# Side-chain recognition between a minibinder and a bacterial lysozyme

The target, a bacterial lysozyme: MFAYKNSLKTSSAGIEFIKKKEGFIPRVYSDPAELPTIGYGHLIRKGENWTTITREEAEQLLKRELCEVEETVNSHVTIPLSQNQFDALVSFTFNVGSHAFSGSTLLHYLNLGSFKDAANQFLRWNKIHIKGQAVSLQGLSNRRKAERDLFLQDDEAQETVMV

The starting binder, a 79-residue minibinder: MAKPTKKQVLLKFAAFIMILYNKFFFGRLAKHRVEELLRKWDSSTAEELLEEVDRLIESFRELAESLGRTVPPIELPPD

Backbone model:
Amino acid sequence: MFAYKNSLKTSSAGIEFIKKKEGFIPRVYSDPAELPTIGYGHLIRKGENWTTITREEAEQLLKRELCEVEETVNSHVTIPLSQNQFDALVSFTFNVGSHAFSGSTLLHYLNLGSFKDAANQFLRWNKIHIKGQAVSLQGLSNRRKAERDLFLQDDEAQETVMV
Amino acid sequence: MAKPTKKQVLLKFAAFIMILYNKFFFGRLAKHRVEELLRKWDSSTAEELLEEVDRLIESFRELAESLGRTVPPIELPPD
């Protein structure tokens, strides 16, 4: 039985897309425990010692953090992805978490080859839950629409044209 | 002087989370703040939760000021 595995990396355009969606935090103040993120959405880990970060440092940190997200997408999606599809899925998975992606209806449709149904699943991820209250977030809806649009954006095959 | 309810605190916190997501695009920070508050929720009084929410808002206001940005007042909704 053949099992397809993608081996893509987030493109430069995909990196810029994610940077625009994550906002930039240049420093923590006097107590890093009071501000748990730095750079482009990086959750500060135990043993890290950040007080400030440059945009260049934050981009490199983002790229390192994306390695695990890329592996999650590459290993769980069993059908070939275009670069735009991959970048959109990486942005989505970075934001919602690898466990959420791995169990998602989005991934299910994607692996069935139902691309339109998979694309529409992005739009459903526009809420957070606080003590059973679903809070719809316009910023999250805007991000999901942009990710869906990127996923659907036609990018030509990188392969040799077949006649 | 009136004691807050947990529902009022929840709504104030949700407004803060909306600002983080919608105005600043700090989604990972917002998600983490939700997780932190939820860990304390059942073992805390409404007054304790409000104190924590107000601390988080003020800490964020200081960050926003350092970025040249303002955070609008976030009020406890009426009961």

The binder meets the site with three helices and a loop. Helix 1 lies against a hydrophobic stretch of the target that includes Ile128, Ile130, Val135 and Leu137, and the loop that follows runs beside the target's Gly23. Helix 2 reaches from the target's Gly41 and Glu65 to its Lys131, while helix 3 rests near its Ile25 and Tyr29.

All structures and binding outcomes here are computed predictions, not measurements. Each design makes one swap in the parent sequence, the best binder up to that point.

## Helix 2 and the target's loops

The binder is changed by Glu36 to Tyr, and the predicted result is enhanced binding. The glutamate has no lasting contact with the target, whereas tyrosine hydrogen-bonds to the backbone of the target's Pro32 and lies against Ala33. Its ring and hydroxyl probably put an idle position to work, although neighbouring contacts also shift. This design becomes the parent sequence.

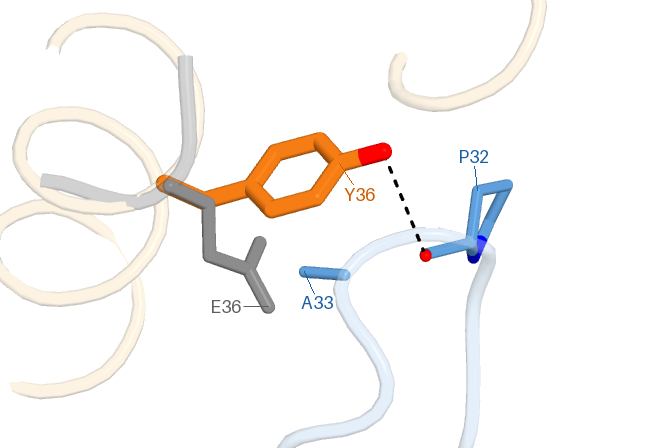
Glu36 to Tyr, with the old side chain in gray, the new one in orange and the target's Pro32 and Ala33 in blue. Here and below, any dashes link polar atoms that lie close in one sampled model; only those that persist from model to model count as bonds in the text.

Trp41 to Glu in the binder leaves predicted binding about as it is. Both side chains rest against the target's Lys131, so the large indole ring appears dispensable. The swap is not kept.

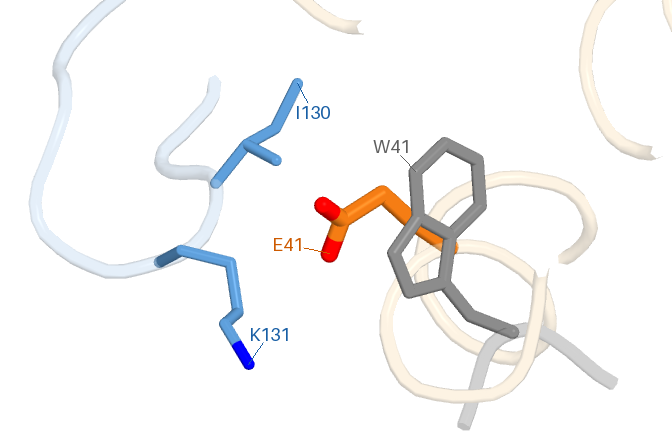
Trp41 to Glu, beside the target's Ile130 and Lys131.

With Arg28 to Lys, the binder is expected to grip the target less well. Arginine forms a salt bridge with the target's Glu65 and hydrogen-bonds to the backbone of Tyr40 and Gly41. Lysine still touches the target's Gly41 and Phe94 but loses those polar links. A single amino group apparently cannot replace the branched guanidinium, which donates hydrogen bonds in several directions.

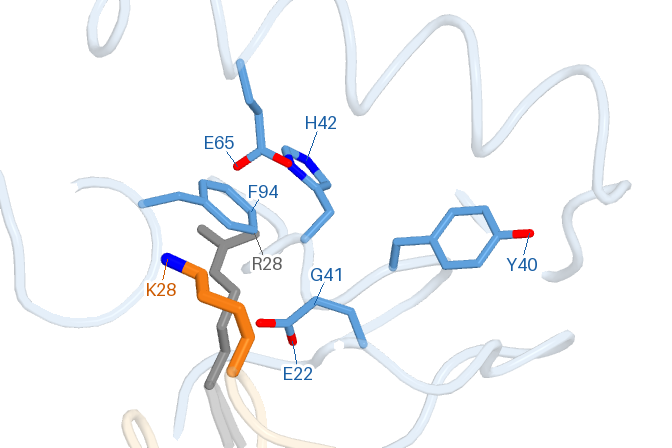
Arg28 to Lys, among the target's Glu22, Tyr40, Gly41, Glu65 and Phe94.

Arg33 to Lys, compared with the parent sequence, is predicted to reduce affinity. Arginine pairs with the target's Asp31 and touches Ala33, while lysine settles against Tyr29 instead. The binder's Arg55 picks up a salt bridge to the same aspartate, seemingly without making good the loss.

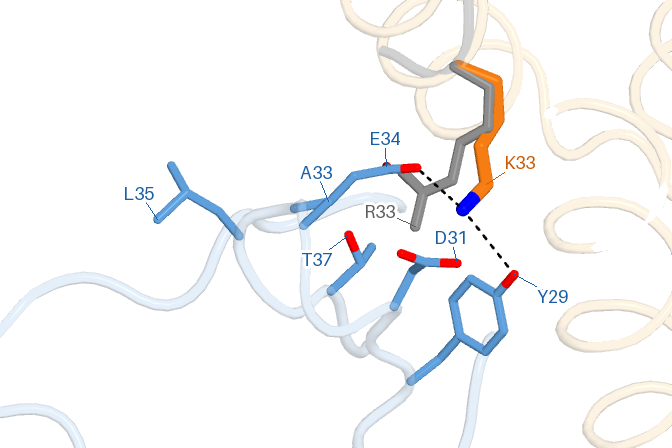
Arg33 to Lys, near the target's Tyr29, Asp31 and Ala33.

## Helix 1 and the connecting loop

For Ile17 to Arg, the direction of predicted binding is downward. Arginine keeps the contact with the target's Ile128 and adds Leu137, but the binder's Phe13, Ala14 and Tyr21 each lose some packing. A long, charged side chain probably unsettles this hydrophobic face.

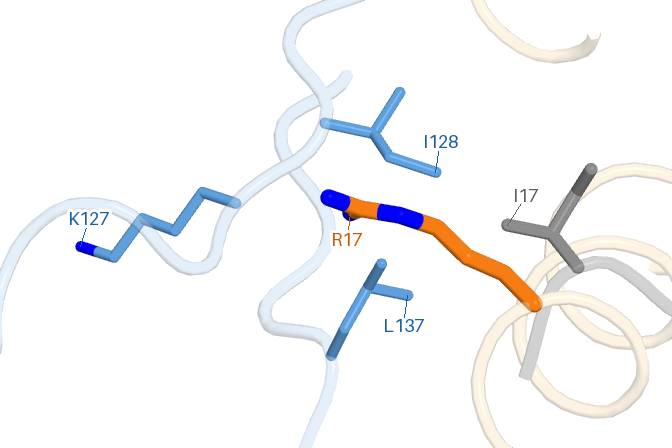
Ile17 to Arg, beside the target's Lys127, Ile128 and Leu137.

The Phe25 to Lys variant is modelled to bind about as strongly as the parent sequence. Either residue makes a backbone-to-backbone hydrogen bond with the target's Gly23, which plausibly explains why the side chain matters little. The parent keeps its phenylalanine.

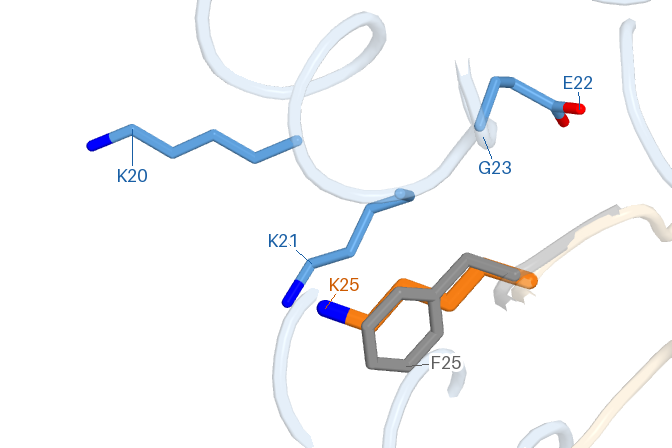
Phe25 to Lys, alongside the target's Lys20, Lys21, Glu22 and Gly23.

Changing Phe26 to Asp brings a large predicted impairment of binding. The phenyl ring lies over the target's Gly23 and Ile25, a surface likely to suit a short, charged group poorly. The variant cannot be placed reliably on the target, so its new contacts are unknown.

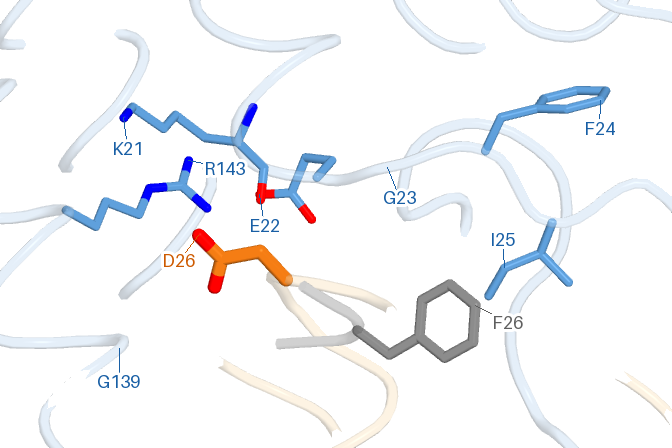
Phe26 to Asp, with target residues including Gly23, Phe24 and Ile25.

## Around the target's Tyr29

Leu63 to Met in the binder weakens predicted binding. Both residues touch the target's Tyr29, so the more flexible methionine gains no new partner. Losses elsewhere, including the binder's Leu56 against the target's Pro32, may contribute, but the cause is unclear.

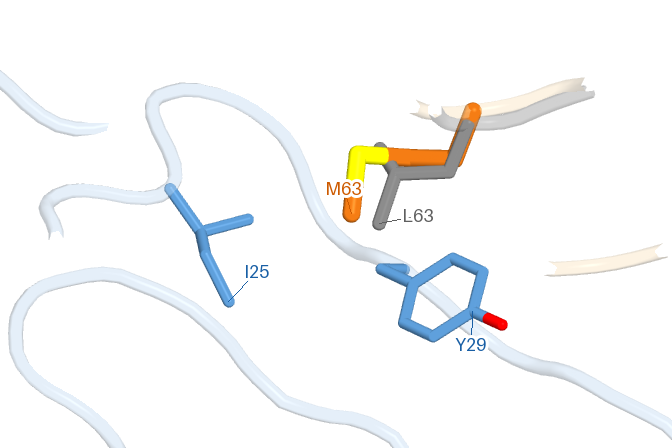
Leu63 to Met, beside the target's Ile25 and Tyr29.

With Phe60 to Trp, the binder's modelled grip is far worse. The residue's backbone still hydrogen-bonds to the target's Tyr29, and the larger ring adds packing there. However, the binder's Leu10, Phe13 and Ala14 lose contacts with the target's Gln133, Ile130 and Val135, respectively. Extra bulk on helix 3 may shift how helix 1 sits.

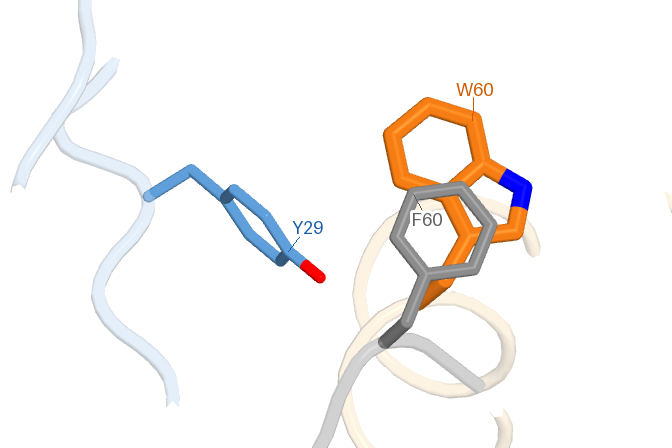
Phe60 to Trp, next to the target's Tyr29.

Relative to the parent sequence, Arg33 to Phe is predicted to lower affinity. The ring lies against the target's Tyr29 and Asp31 but cannot form arginine's salt bridge to the aspartate. As with lysine, packing seems a poor substitute for that pairing.

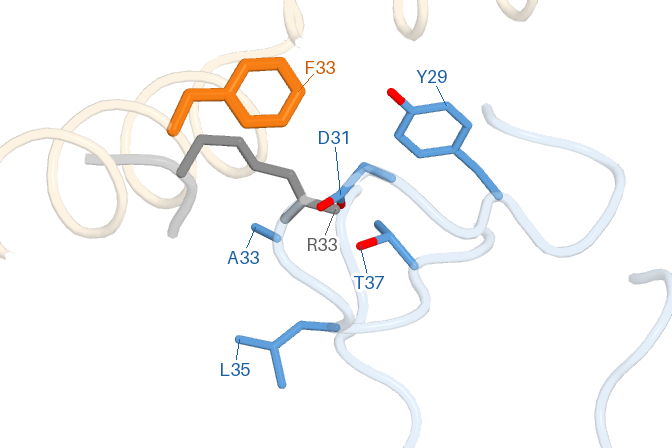
Arg33 to Phe, near the target's Tyr29, Asp31 and Ala33.

For Leu63 to Phe, predicted binding moves upward. Leucine touches only the target's Tyr29, whereas phenylalanine spans Ile25 and Tyr29. Nearby, the binder's Phe60 gains packing against that tyrosine, and its Ser66 hydrogen-bonds to the target's Arg27. A broad, rigid ring seems to cover this patch better than leucine or methionine does. The swap joins Tyr36 in the parent sequence.

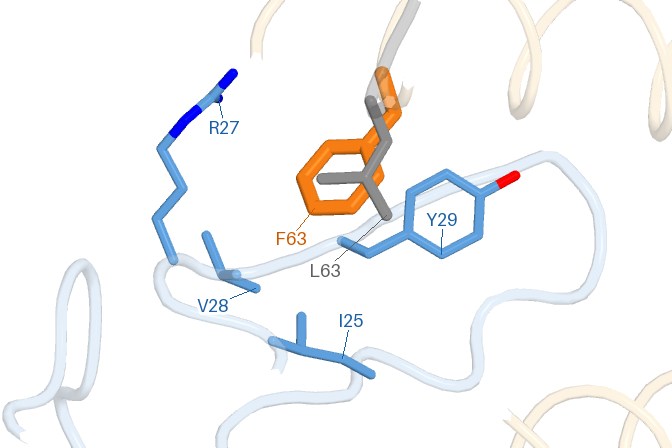
Leu63 to Phe, with the target's Ile25, Arg27, Val28 and Tyr29.

## Along helix 1

The Phe24 to Leu variant is computed to bind far less strongly than the parent sequence. Phenylalanine only grazes the target's Gly23 and leucine makes no persistent contact, so direct interactions hardly explain the size of the drop. The binder's Met18, Tyr21 and Val34 all lose packing, suggesting that the ring may support the binder's own shape.

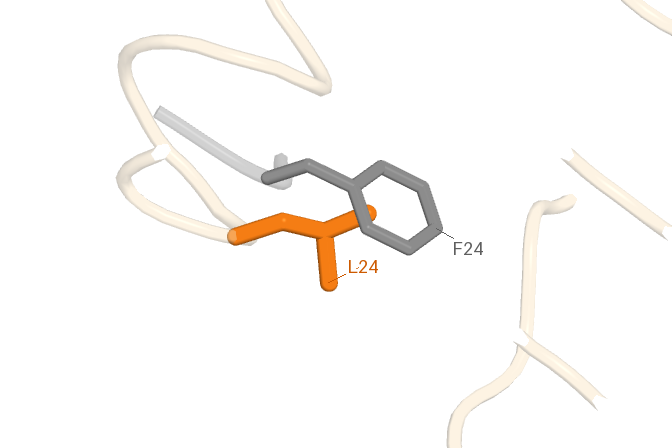
Phe24 to Leu, with no target residue close enough to be drawn.

The swap of Met18 to Asp brings a predicted enhancement of binding. Methionine lies against the target's Val135 and Leu137. Aspartate keeps Leu137, adds Gln138 and hydrogen-bonds to the backbone of Gln138 and Gly139, although the binder's Asn22 gives up its own bond to that glycine.

Backbone NH groups are good partners for a carboxylate, which may explain why a charge suits this edge of the hydrophobic patch. The binder's Leu10 and Leu11 also take up packing against the target's Val135. Asp18 is carried into the parent sequence.

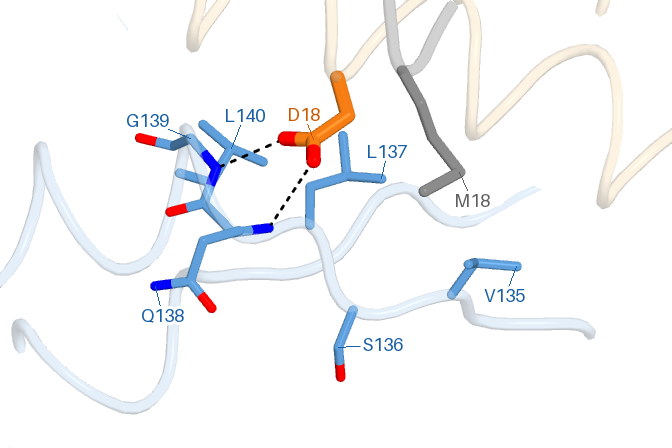
Met18 to Asp, beside the target's Val135, Leu137, Gln138 and Gly139.

## Helix 2 opposite the target's Lys131 and Asp31

With Asp42 to Thr, the binder is expected to grip about as well as before. Aspartate forms a salt bridge with the target's Lys131, which threonine merely brushes. That ion pair seems to add little, perhaps because water competes for both charges. The parent sequence is unchanged.

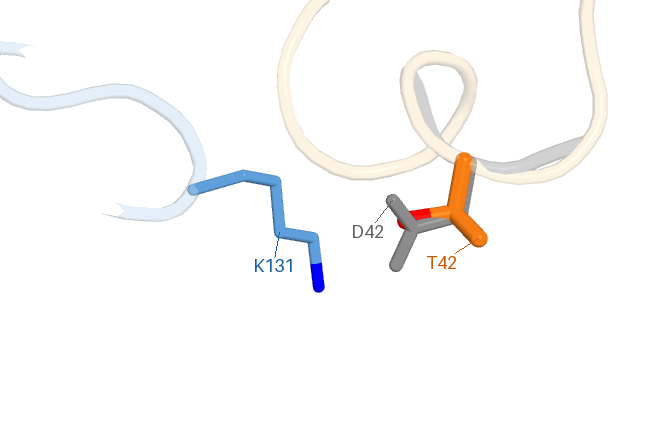
Asp42 to Thr, next to the target's Lys131.

Leu37 to Phe is predicted to preserve the affinity of the parent sequence. The ring turns a glancing contact with the target's Ile130 into firm packing, but the binder's Phe13 loses its hold on the same residue. Gain and loss may cancel, and the swap is not kept.

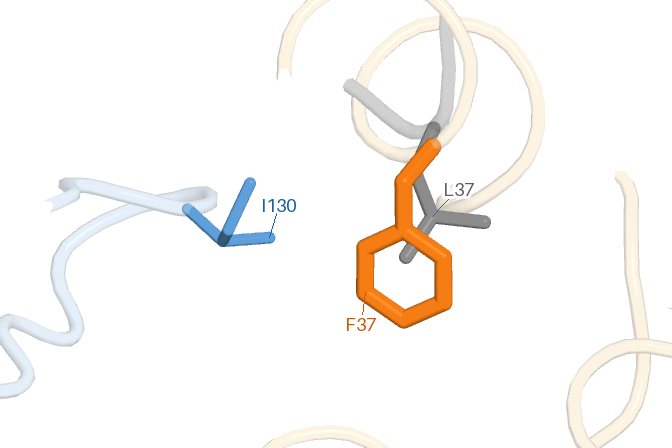
Leu37 to Phe, next to the target's Ile130.

For Leu38 to Met, predicted binding shows no clear movement. Leucine sits against the target's Ile130 and Lys131, while methionine only skims these and His129. Close packing here appears to matter little, and leucine stays.

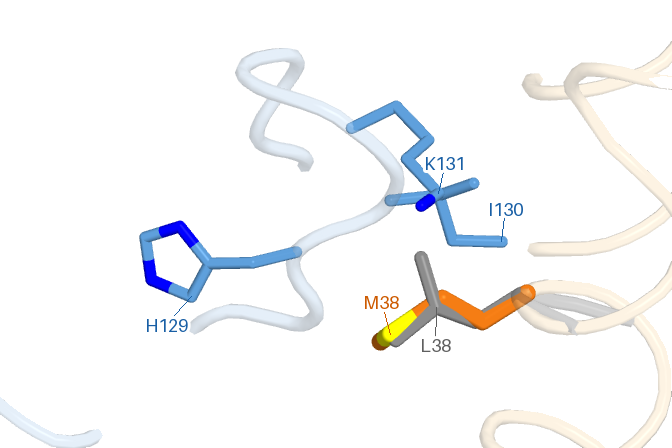
Leu38 to Met, beside the target's His129, Ile130 and Lys131.

The Arg33 to Ala variant is modelled to bind less strongly than the parent sequence. In this parent, arginine pairs with the target's Asp31 and hydrogen-bonds to the backbone of Leu35, whereas alanine holds no stable contact. Lysine, phenylalanine and alanine all forfeit the salt bridge from this position, making its loss the likeliest common cause.

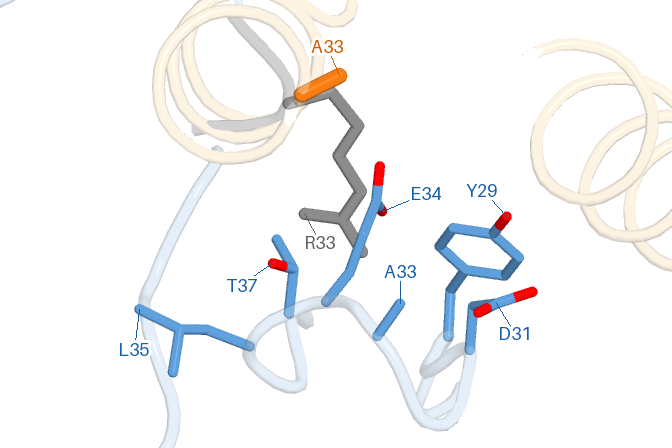
Arg33 to Ala, near the target's Tyr29, Asp31 and Leu35.

Changing Leu38 to Asp has no net effect on predicted binding. Aspartate gives up the target's Ile130 but stays against Lys131 and hydrogen-bonds to its backbone. Together with the methionine design, this suggests a tolerant position. The swap is not carried forward.

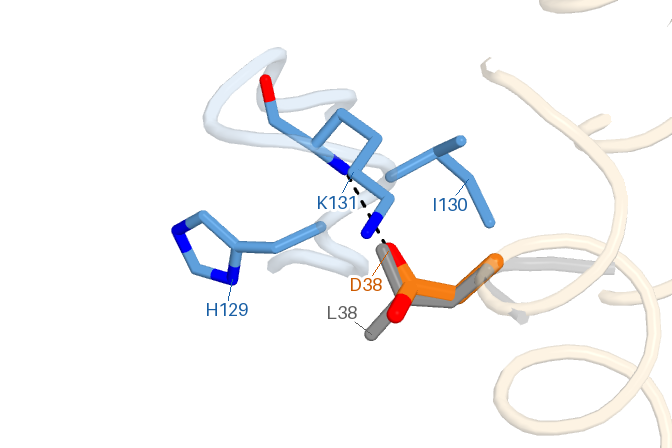
Leu38 to Asp, beside the target's His129, Ile130 and Lys131.

## The whole interface

The best design combines Glu36 to Tyr, Leu63 to Phe and Met18 to Asp. It is predicted to bind far better than the starting binder, and its interface is modelled with confidence.

Its sequence: MAKPTKKQVLLKFAAFIDILYNKFFFGRLAKHRVEYLLRKWDSSTAEELLEEVDRLIESFREFAESLGRTVPPIELPPD

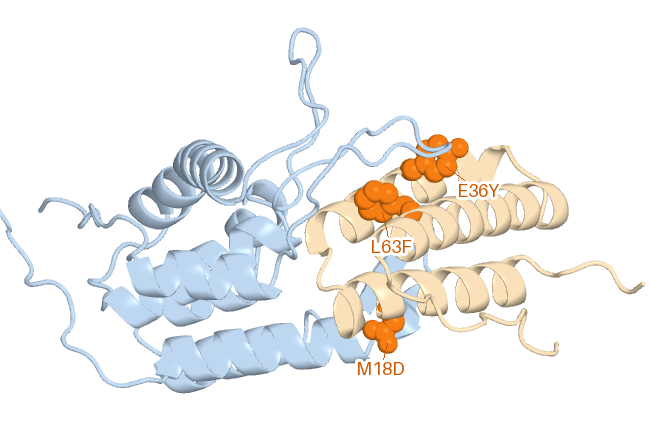
The final complex, with the target in pale blue, the binder in pale orange and the changed side chains Asp18, Tyr36 and Phe63 as orange spheres.

The predictions favor arginine at binder positions 28 and 33, paired with the target's Glu65 and Asp31. They favor phenylalanine at 26 and 63, covering the target's Gly23, Ile25 and Tyr29, and also at 24 and 60, where the role may partly be to maintain shape. Side chains that hydrogen-bond to the target's loop backbones do well, namely tyrosine at 36 and aspartate at 18, the latter bordering the hydrophobic face of helix 1. Binder positions 25, 37, 38, 41 and 42 tolerate the swaps tried.

The predictions argue against lysine as a stand-in for either arginine, and against arginine at 17, leucine at 24, aspartate at 26, tryptophan at 60 and methionine at 63.